The target was a TrfB transcriptional repressor domain-containing protein from Ideonella sakaiensis, possibly a single domain of it. Its binding site combined a helical surface, bearing a tyrosine and several basic side chains, with a short loop and the C-terminal tail. The binder was a nanobody, numbered here sequentially along the chain rather than by an antibody scheme.

Target sequence: MTPEQFEALASLARLQATAESVRMVMVDGLSQVEAGERTGKSKQAVYRDVRKARQVLALARQACGLPPDSAA

Starting nanobody: QVQLVESGGGLVQPGGRLRLSCAASGFTFDKSVLQWYRQSPGTERELVAAIPSEGDPLDYGDSVKGRFTISRDNAKTTVYLEMNSLKPEDTATYYCSADYRVDSYWGRGTQVTVSS

Co-folded model of the target and the binder:
């Protein structure tokens, strides 16, 4: 996922203070703890908003006629 | 190659217990959120339990809270679901799932049937 694609996702999911933390998890591959430590957010807040963003991504993919998740 | 292989399913009587295992490989397990989903014929797949890389917070579906326990062993790259006080409505195919970055990986599933 590109930075631009993530910004669109963050807007759709209405991420605010956690948007950078969620980007670290979803784009950069950090854990929720690592992302929270770097951004001053609790792991609970990061976990919650990552799940929210994944839900929105799945719905967006489905709305475009794509599979809602990645298959191996 | 990503692999998630569930095991431990079977036929059990109401009130019984089962322990599911999911052996994982081919991805960064220790930074992933591990999950169990289930699906009965004619229904949508539903979240049963989730455990993030650091072990908390745990997330459970309302119908299984207090009866099911998710755990993980990062050294063995394995996630578990301990199921107690099983009910006929728990009958479903149970899927292991892993979320890493934007990707979600899925196993083939294991059948759990709760019947007398």
């Amino acid at each position: 996922m590109t930075p631009e694609q993530f910004e669109a996702l963050a807007s759709l999911a209405r991420l605010q203070a956690t948007a950078e933390s969620v980007r670290m998890v979803m784009v950069d591959g950090l854990s929720q703890v690592e992302a929270g430590e770097r951004t001053g957010k609790s792991k609970q807040a990061v976990y919650r908003d990552v799940r929210k963003a994944r839900q929105v991504l799945a719905l967006a993919r489905q709305a475009c006629g794509l599979p809602p998740d990645s298959a191996a | 190659q990503v692999q998630l292989v569930e095991s431990g399913g079977g036929l059990v009587q109401p009130g019984g217990r089962l322990r599911l295992s999911c052996a994982a490989s081919g991805f960064t397990f220790d930074k992933s959120v591990l999950q169990w989903y289930r699906q009965s014929p004619g229904t949508e797949r539903e979240l049963v339990a989730a455990i993030p890389s650091e072990g908390d917070p745990l997330d459970y579906g309302d119908s299984v809270k207090g009866r099911f326990t998710i755990s993980r062993d990062n050294a063995k790259t394995t996630v578990y679901l301990e199921m107690n006080s099983l009910k006929p409505e728990d009958t479903a195919t149970y899927y292991c799932s892993a979320d890493y970055r934007v990707d979600s990986y899925w196993g083939r599933g294991t059948q759990v049937t709760v019947s007398s």

All structures and binding effects described here were computed, not measured.

The starting design served as the first baseline. The first mutant carried D103Y in CDR3, where Asp103 hydrogen-bonded to and lay against target Ser70, while its backbone bonded to target Arg54. It was predicted to bind worse. Tyr103 kept only the backbone bond, and binder Lys31, Val33 and Gln35 also lost contacts, suggesting that the larger ring shifted the whole nanobody.

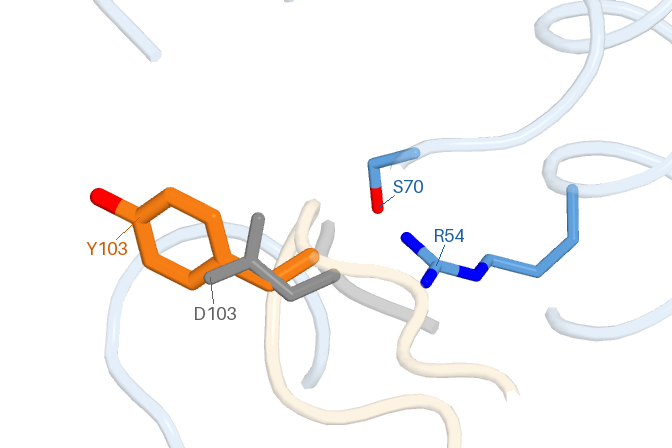
D103Y is shown beside target Arg54 and Ser70, with the old side chain gray, the new one orange and target residues blue. Each close-up shows one of several predicted models, with close polar atoms joined by dashes; a bond that most other predictions lack is treated as absent in the text.

K31Y+S53R+D103Q changed the same aspartate, together with Lys31, which formed a salt bridge with target Glu34, and Ser53, which grazed target Ser31 and Gln32. The combination was expected to reduce affinity greatly. No reliable complex emerged, and the loss could not be assigned to any one replacement.

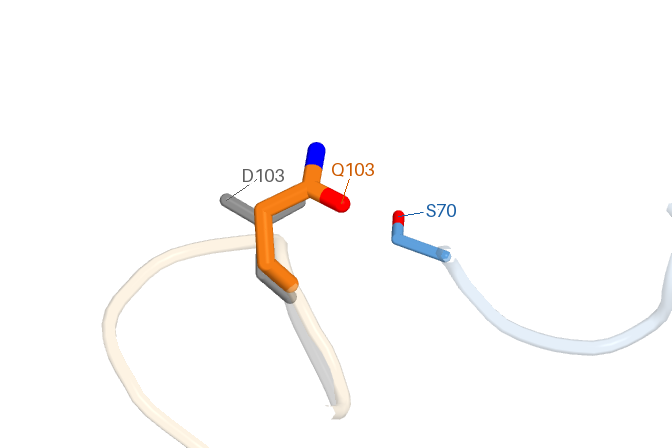
D103Q is overlaid on the baseline pose beside target Ser70.

Y100T shortened a CDR3 tyrosine that only brushed target Gly29 and Arg54. This mutant was predicted to bind far worse and could not be placed with confidence. Such light contacts did not explain the loss, although the ring may have supported the loop's shape.

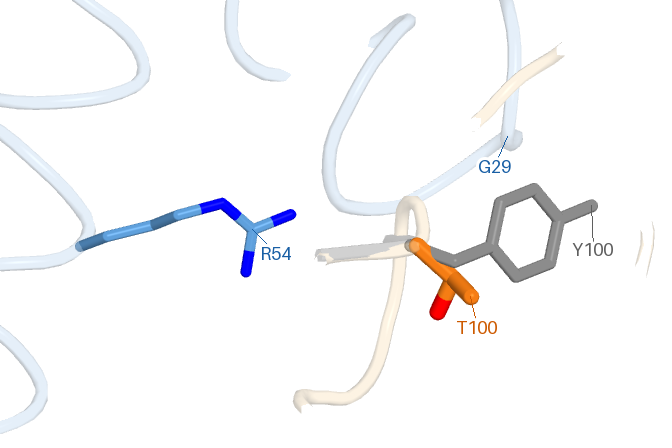
Y100T is overlaid on the baseline pose near target Gly29 and Arg54.

Y105R replaced another CDR3 tyrosine, in slight contact with Ser70 and Ala72 of the target's tail. A large drop in affinity was expected, and the binding mode became uncertain. A flexible cation may have been a poor substitute for a flat ring beside these small residues.

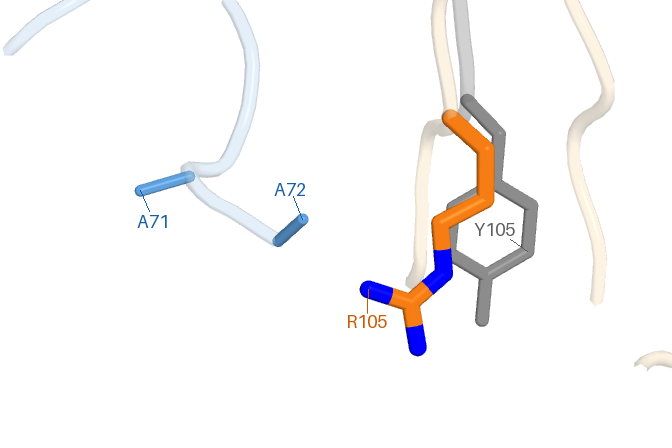
Y105R appears with target Ala71 and Ala72.

S104D put an acid in place of Ser104, which rested against target Asp69. The replacement was expected to hurt badly. There was no dependable structure to inspect, but repulsion between neighboring carboxylates was a plausible cause.

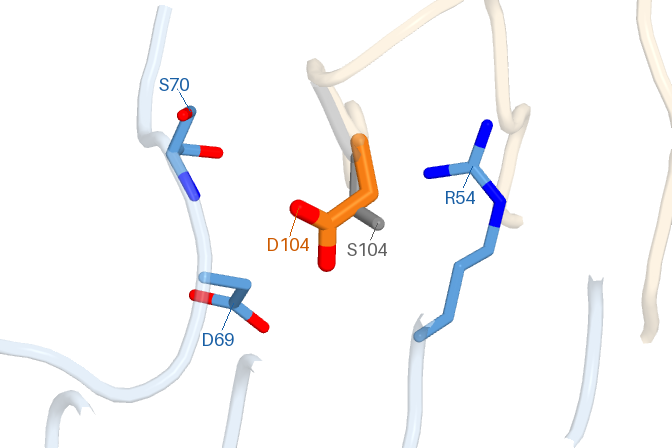
S104D is superimposed on the baseline pose among target Arg54, Asp69 and Ser70.

P57R+D59V+S104T altered that serine and two CDR2 residues: Pro57, which lay against target Gln44 and Tyr47, and Asp59, which skimmed target Tyr47 and Arg51. Predicted binding was far worse, with no clear orientation. Adding a cation and removing an acid beside a basic helix may have been unfavorable.

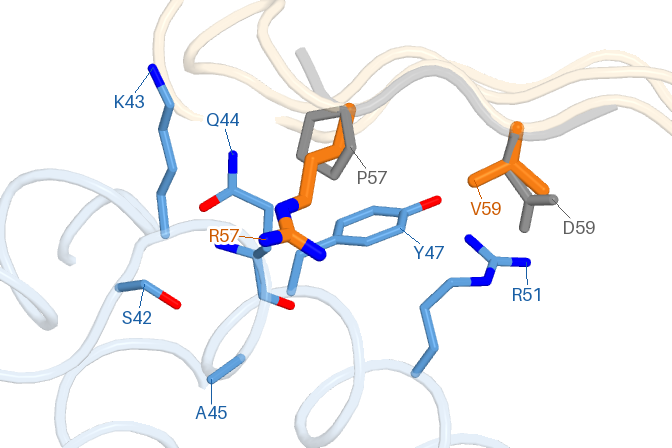
P57R and D59V are overlaid on the baseline pose near target Lys43, Gln44, Tyr47 and Arg51.

In D56L+R101D+S104Y, Ser104 changed along with Asp56, the salt-bridge partner of target Lys43, and Arg101. That arginine touched target Gly29, hydrogen-bonded to the backbone of target Val27, and bonded through its own backbone to target Arg54. Affinity was expected to fall sharply. Without a trustworthy complex, lost polar contacts could not be distinguished from crowding by the new tyrosine.

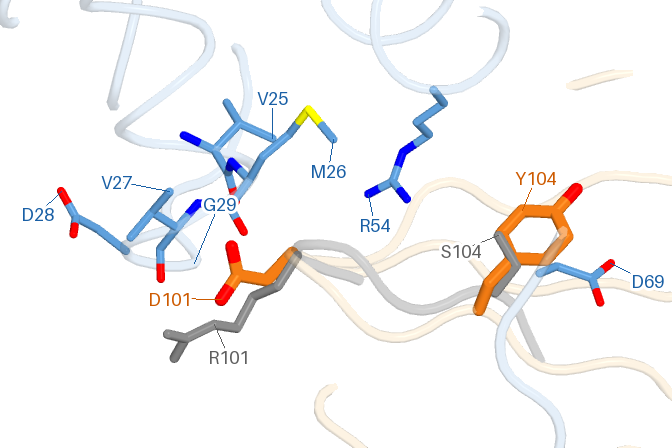
R101D and S104Y are set on the baseline pose with target Val25 through Gly29, Arg54 and Asp69.

S104T alone added a methyl group to the serine beside target Asp69. This mutant was predicted to bind better and became the baseline. Thr104 kept that contact and gained a hydrogen bond to target Arg54. Its small, neutral, branched side chain may have steadied the loop, and the result pointed to the CDR2 replacements as the likely trouble in P57R+D59V+S104T.

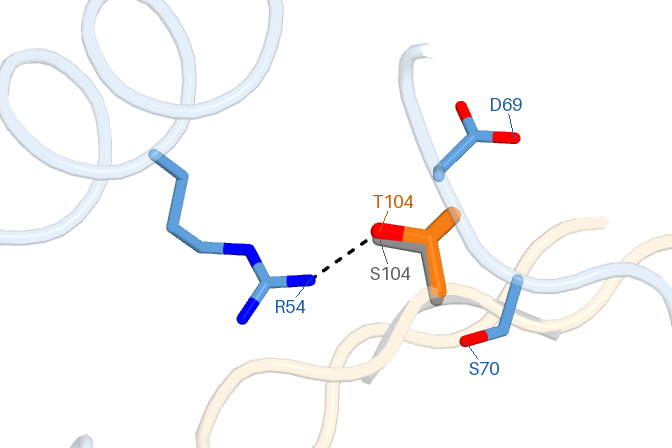
S104T appears with target Arg54, Asp69 and Ser70.

R101M removed the charge from Arg101, which still engaged target Val27, Gly29 and Arg54. It was expected to hurt severely, and no convincing complex was found. Methionine could not reproduce the side-chain hydrogen bond to the target backbone, on which this baseline may have depended.

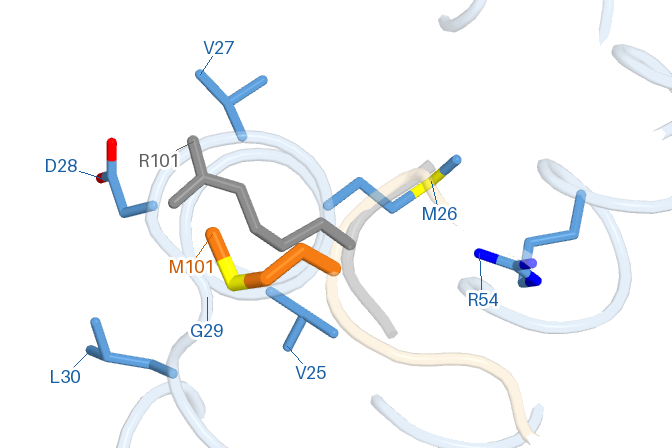
R101M is overlaid on the baseline pose beside target Val25 through Leu30 and Arg54.

E54V replaced a CDR2 glutamate that hydrogen-bonded to target Ser31 and leaned on target Val33. The mutant was predicted to bind much worse, and its placement was unresolved. Valine presumably lacked both the reach and the acceptor atoms to engage the serine.

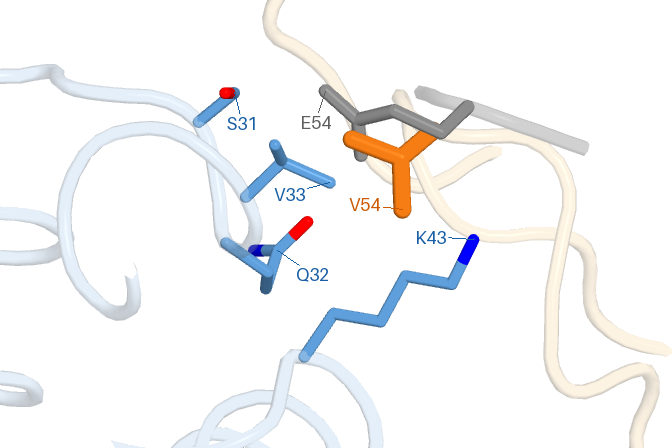
E54V is set on the baseline pose near target Ser31, Gln32, Val33 and Lys43.

R101Y exchanged the arginine next to target Val27 and Gly29 for an aromatic residue. This was expected to reduce affinity steeply and gave no reliable structure. Like methionine, tyrosine apparently could not stand in for the arginine in this baseline.

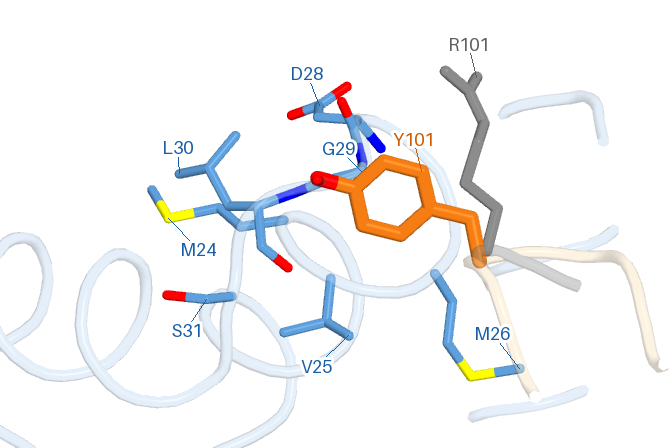
R101Y is superimposed on the baseline pose near target Met26, Asp28 and Gly29.

P52S replaced a CDR2 proline that sat against target Tyr47. It was expected to enhance affinity and joined S104T in the baseline. Ser52 itself only grazed target Gln32, but binder Gln35 and Leu47 now lay against target Tyr47, and Gln35 moved its hydrogen bond there from target Arg51. Removing the rigid ring probably allowed a closer fit around the tyrosine, outweighing the loss of the binder's Lys31 salt bridge and of its Glu54 contact with target Val33.

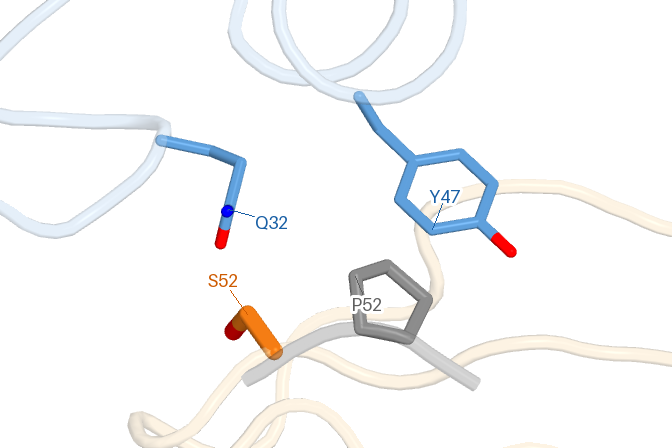
P52S is shown with target Gln32 and Tyr47.

Q35Y+A50V+E54L enlarged Gln35 and Ala50, both against target Tyr47, and replaced the glutamate bonded to target Ser31. The mutant was predicted to bind far worse. Val50 still met the target tyrosine and Leu54 reached target Val33, but Tyr35 made only glancing contact, and binder Val33 and Leu47 left the target ring. Crowding and lost hydrogen bonds may have outweighed gains elsewhere, including a bond from binder Asp59 to target Tyr47.

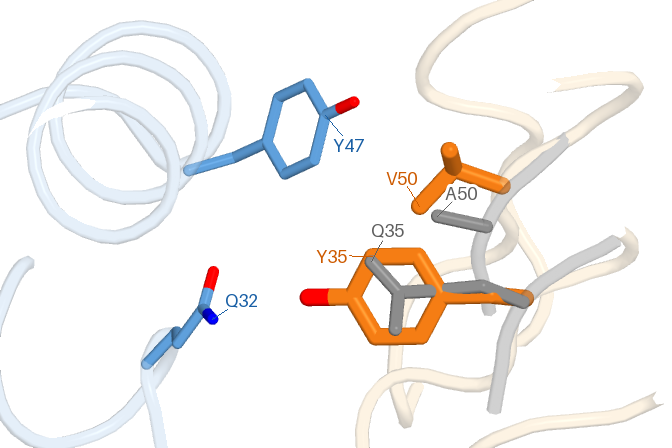
Q35Y and A50V appear beside target Gln32 and Tyr47.

D103Y was then made in the current baseline, where Asp103 still touched and hydrogen-bonded to target Ser70. Predicted affinity was essentially unchanged, and the replacement was not kept. Tyr103 lay against the serine without the bond. The milder effect may have reflected the rearranged interface, which no longer used some of the contacts this replacement had earlier disrupted.

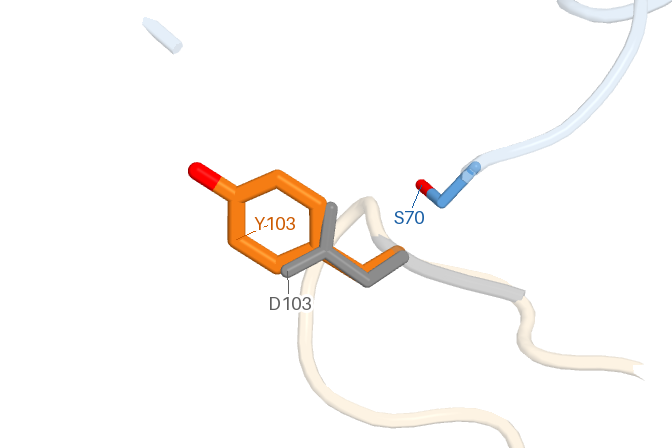
D103Y is shown next to target Ser70.

D59I substituted a branched hydrocarbon for Asp59, which now rested on target Tyr47. It was expected to hurt greatly. Ile59 scarcely reached the ring, and binder Val2, Glu54 and Thr104 lost contacts across the site. An acid probably suited the nearby target arginines better.

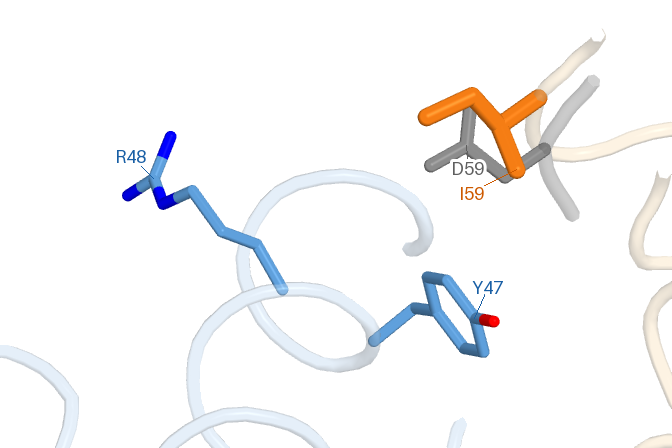
D59I appears with target Tyr47 and Arg48.

V33T+S53P+R101M changed a residue in each CDR. Binder Val33 lay against target Tyr47, Ser53 brushed target Ser31, and Arg101 retained its contacts with target Val27, Gly29 and Arg54. The mutant was predicted to bind better and became the baseline. Thr33 kept the tyrosine contact and added a hydrogen bond to target Gln32, while Pro53 settled against target Ser31. Met101 stretched along target Val27, Asp28 and Gly29, preserving the backbone bond to Arg54. Binder Glu54 regained contact with target Val33 but approached the like-charged target Glu34.

Because R101M alone had been expected to hurt, its acceptance here probably depended on the accompanying replacements or on P52S. None of the three could be credited separately.

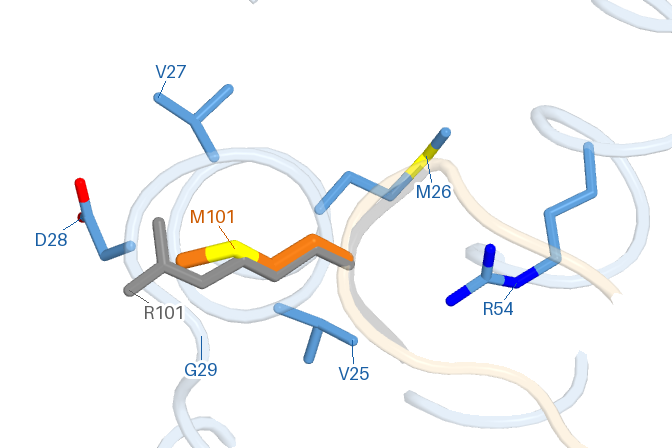
R101M is shown alongside target Val25 through Gly29 and Arg54.

D59Q neutralized and lengthened Asp59, which in this baseline touched target Tyr47 and formed a salt bridge with target Arg48. Much weaker binding was predicted, with no well-defined complex. Since a polar amide served no better than isoleucine had, the negative charge was probably what mattered.

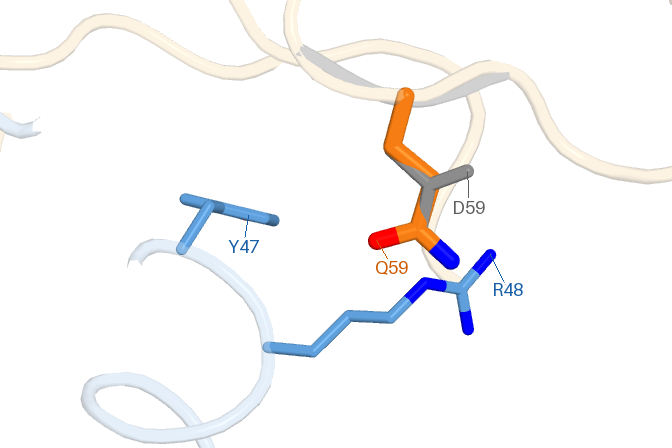
D59Q is overlaid on the baseline pose beside target Tyr47 and Arg48.

The best design therefore carried V33T+P52S+S53P+R101M+S104T. It was predicted to bind far better than the starting nanobody, and its interface was modelled with confidence.

Final nanobody: QVQLVESGGGLVQPGGRLRLSCAASGFTFDKSTLQWYRQSPGTERELVAAISPEGDPLDYGDSVKGRFTISRDNAKTTVYLEMNSLKPEDTATYYCSADYMVDTYWGRGTQVTVSS

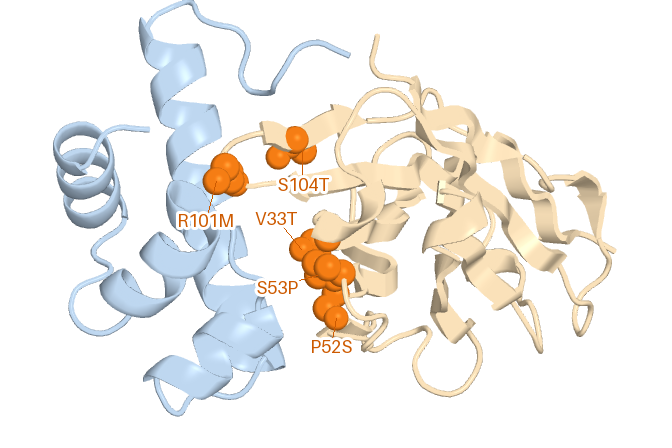
The whole final complex shows the target in pale blue and the binder in pale orange, with side chains that differ from the start as orange spheres.

Overall, the predictions favored a binder that surrounded target Tyr47 with modest side chains: Thr33, Gln35, Leu47, Ala50, Leu58 and Asp59, with serine preferred to proline at nearby position 52. They favored acids opposite the target's arginines, with binder Asp59 paired to Arg48 and binder Asp99 to Arg54. Hydrogen bonds from binder Thr33, Tyr37 and Glu54 engaged target Gln32, Arg51 and Ser31, respectively, and binder Pro53 also rested on that serine.

In CDR3, Met101 and Val102 offered nonpolar surface to the target's Met26 to Gly29 stretch, while Asp103, Thr104, Tyr105 and Trp106 held the target's tail, with small, neutral threonine the best residue tried at position 104. The predictions argued against removing the binder's acids at 54 and 59 or its tyrosines at 100 and 105, against placing an acid beside target Asp69, and, less certainly, against adding bulk around target Tyr47. They supported replacing binder Arg101 only with methionine, and only alongside changes in the other loops.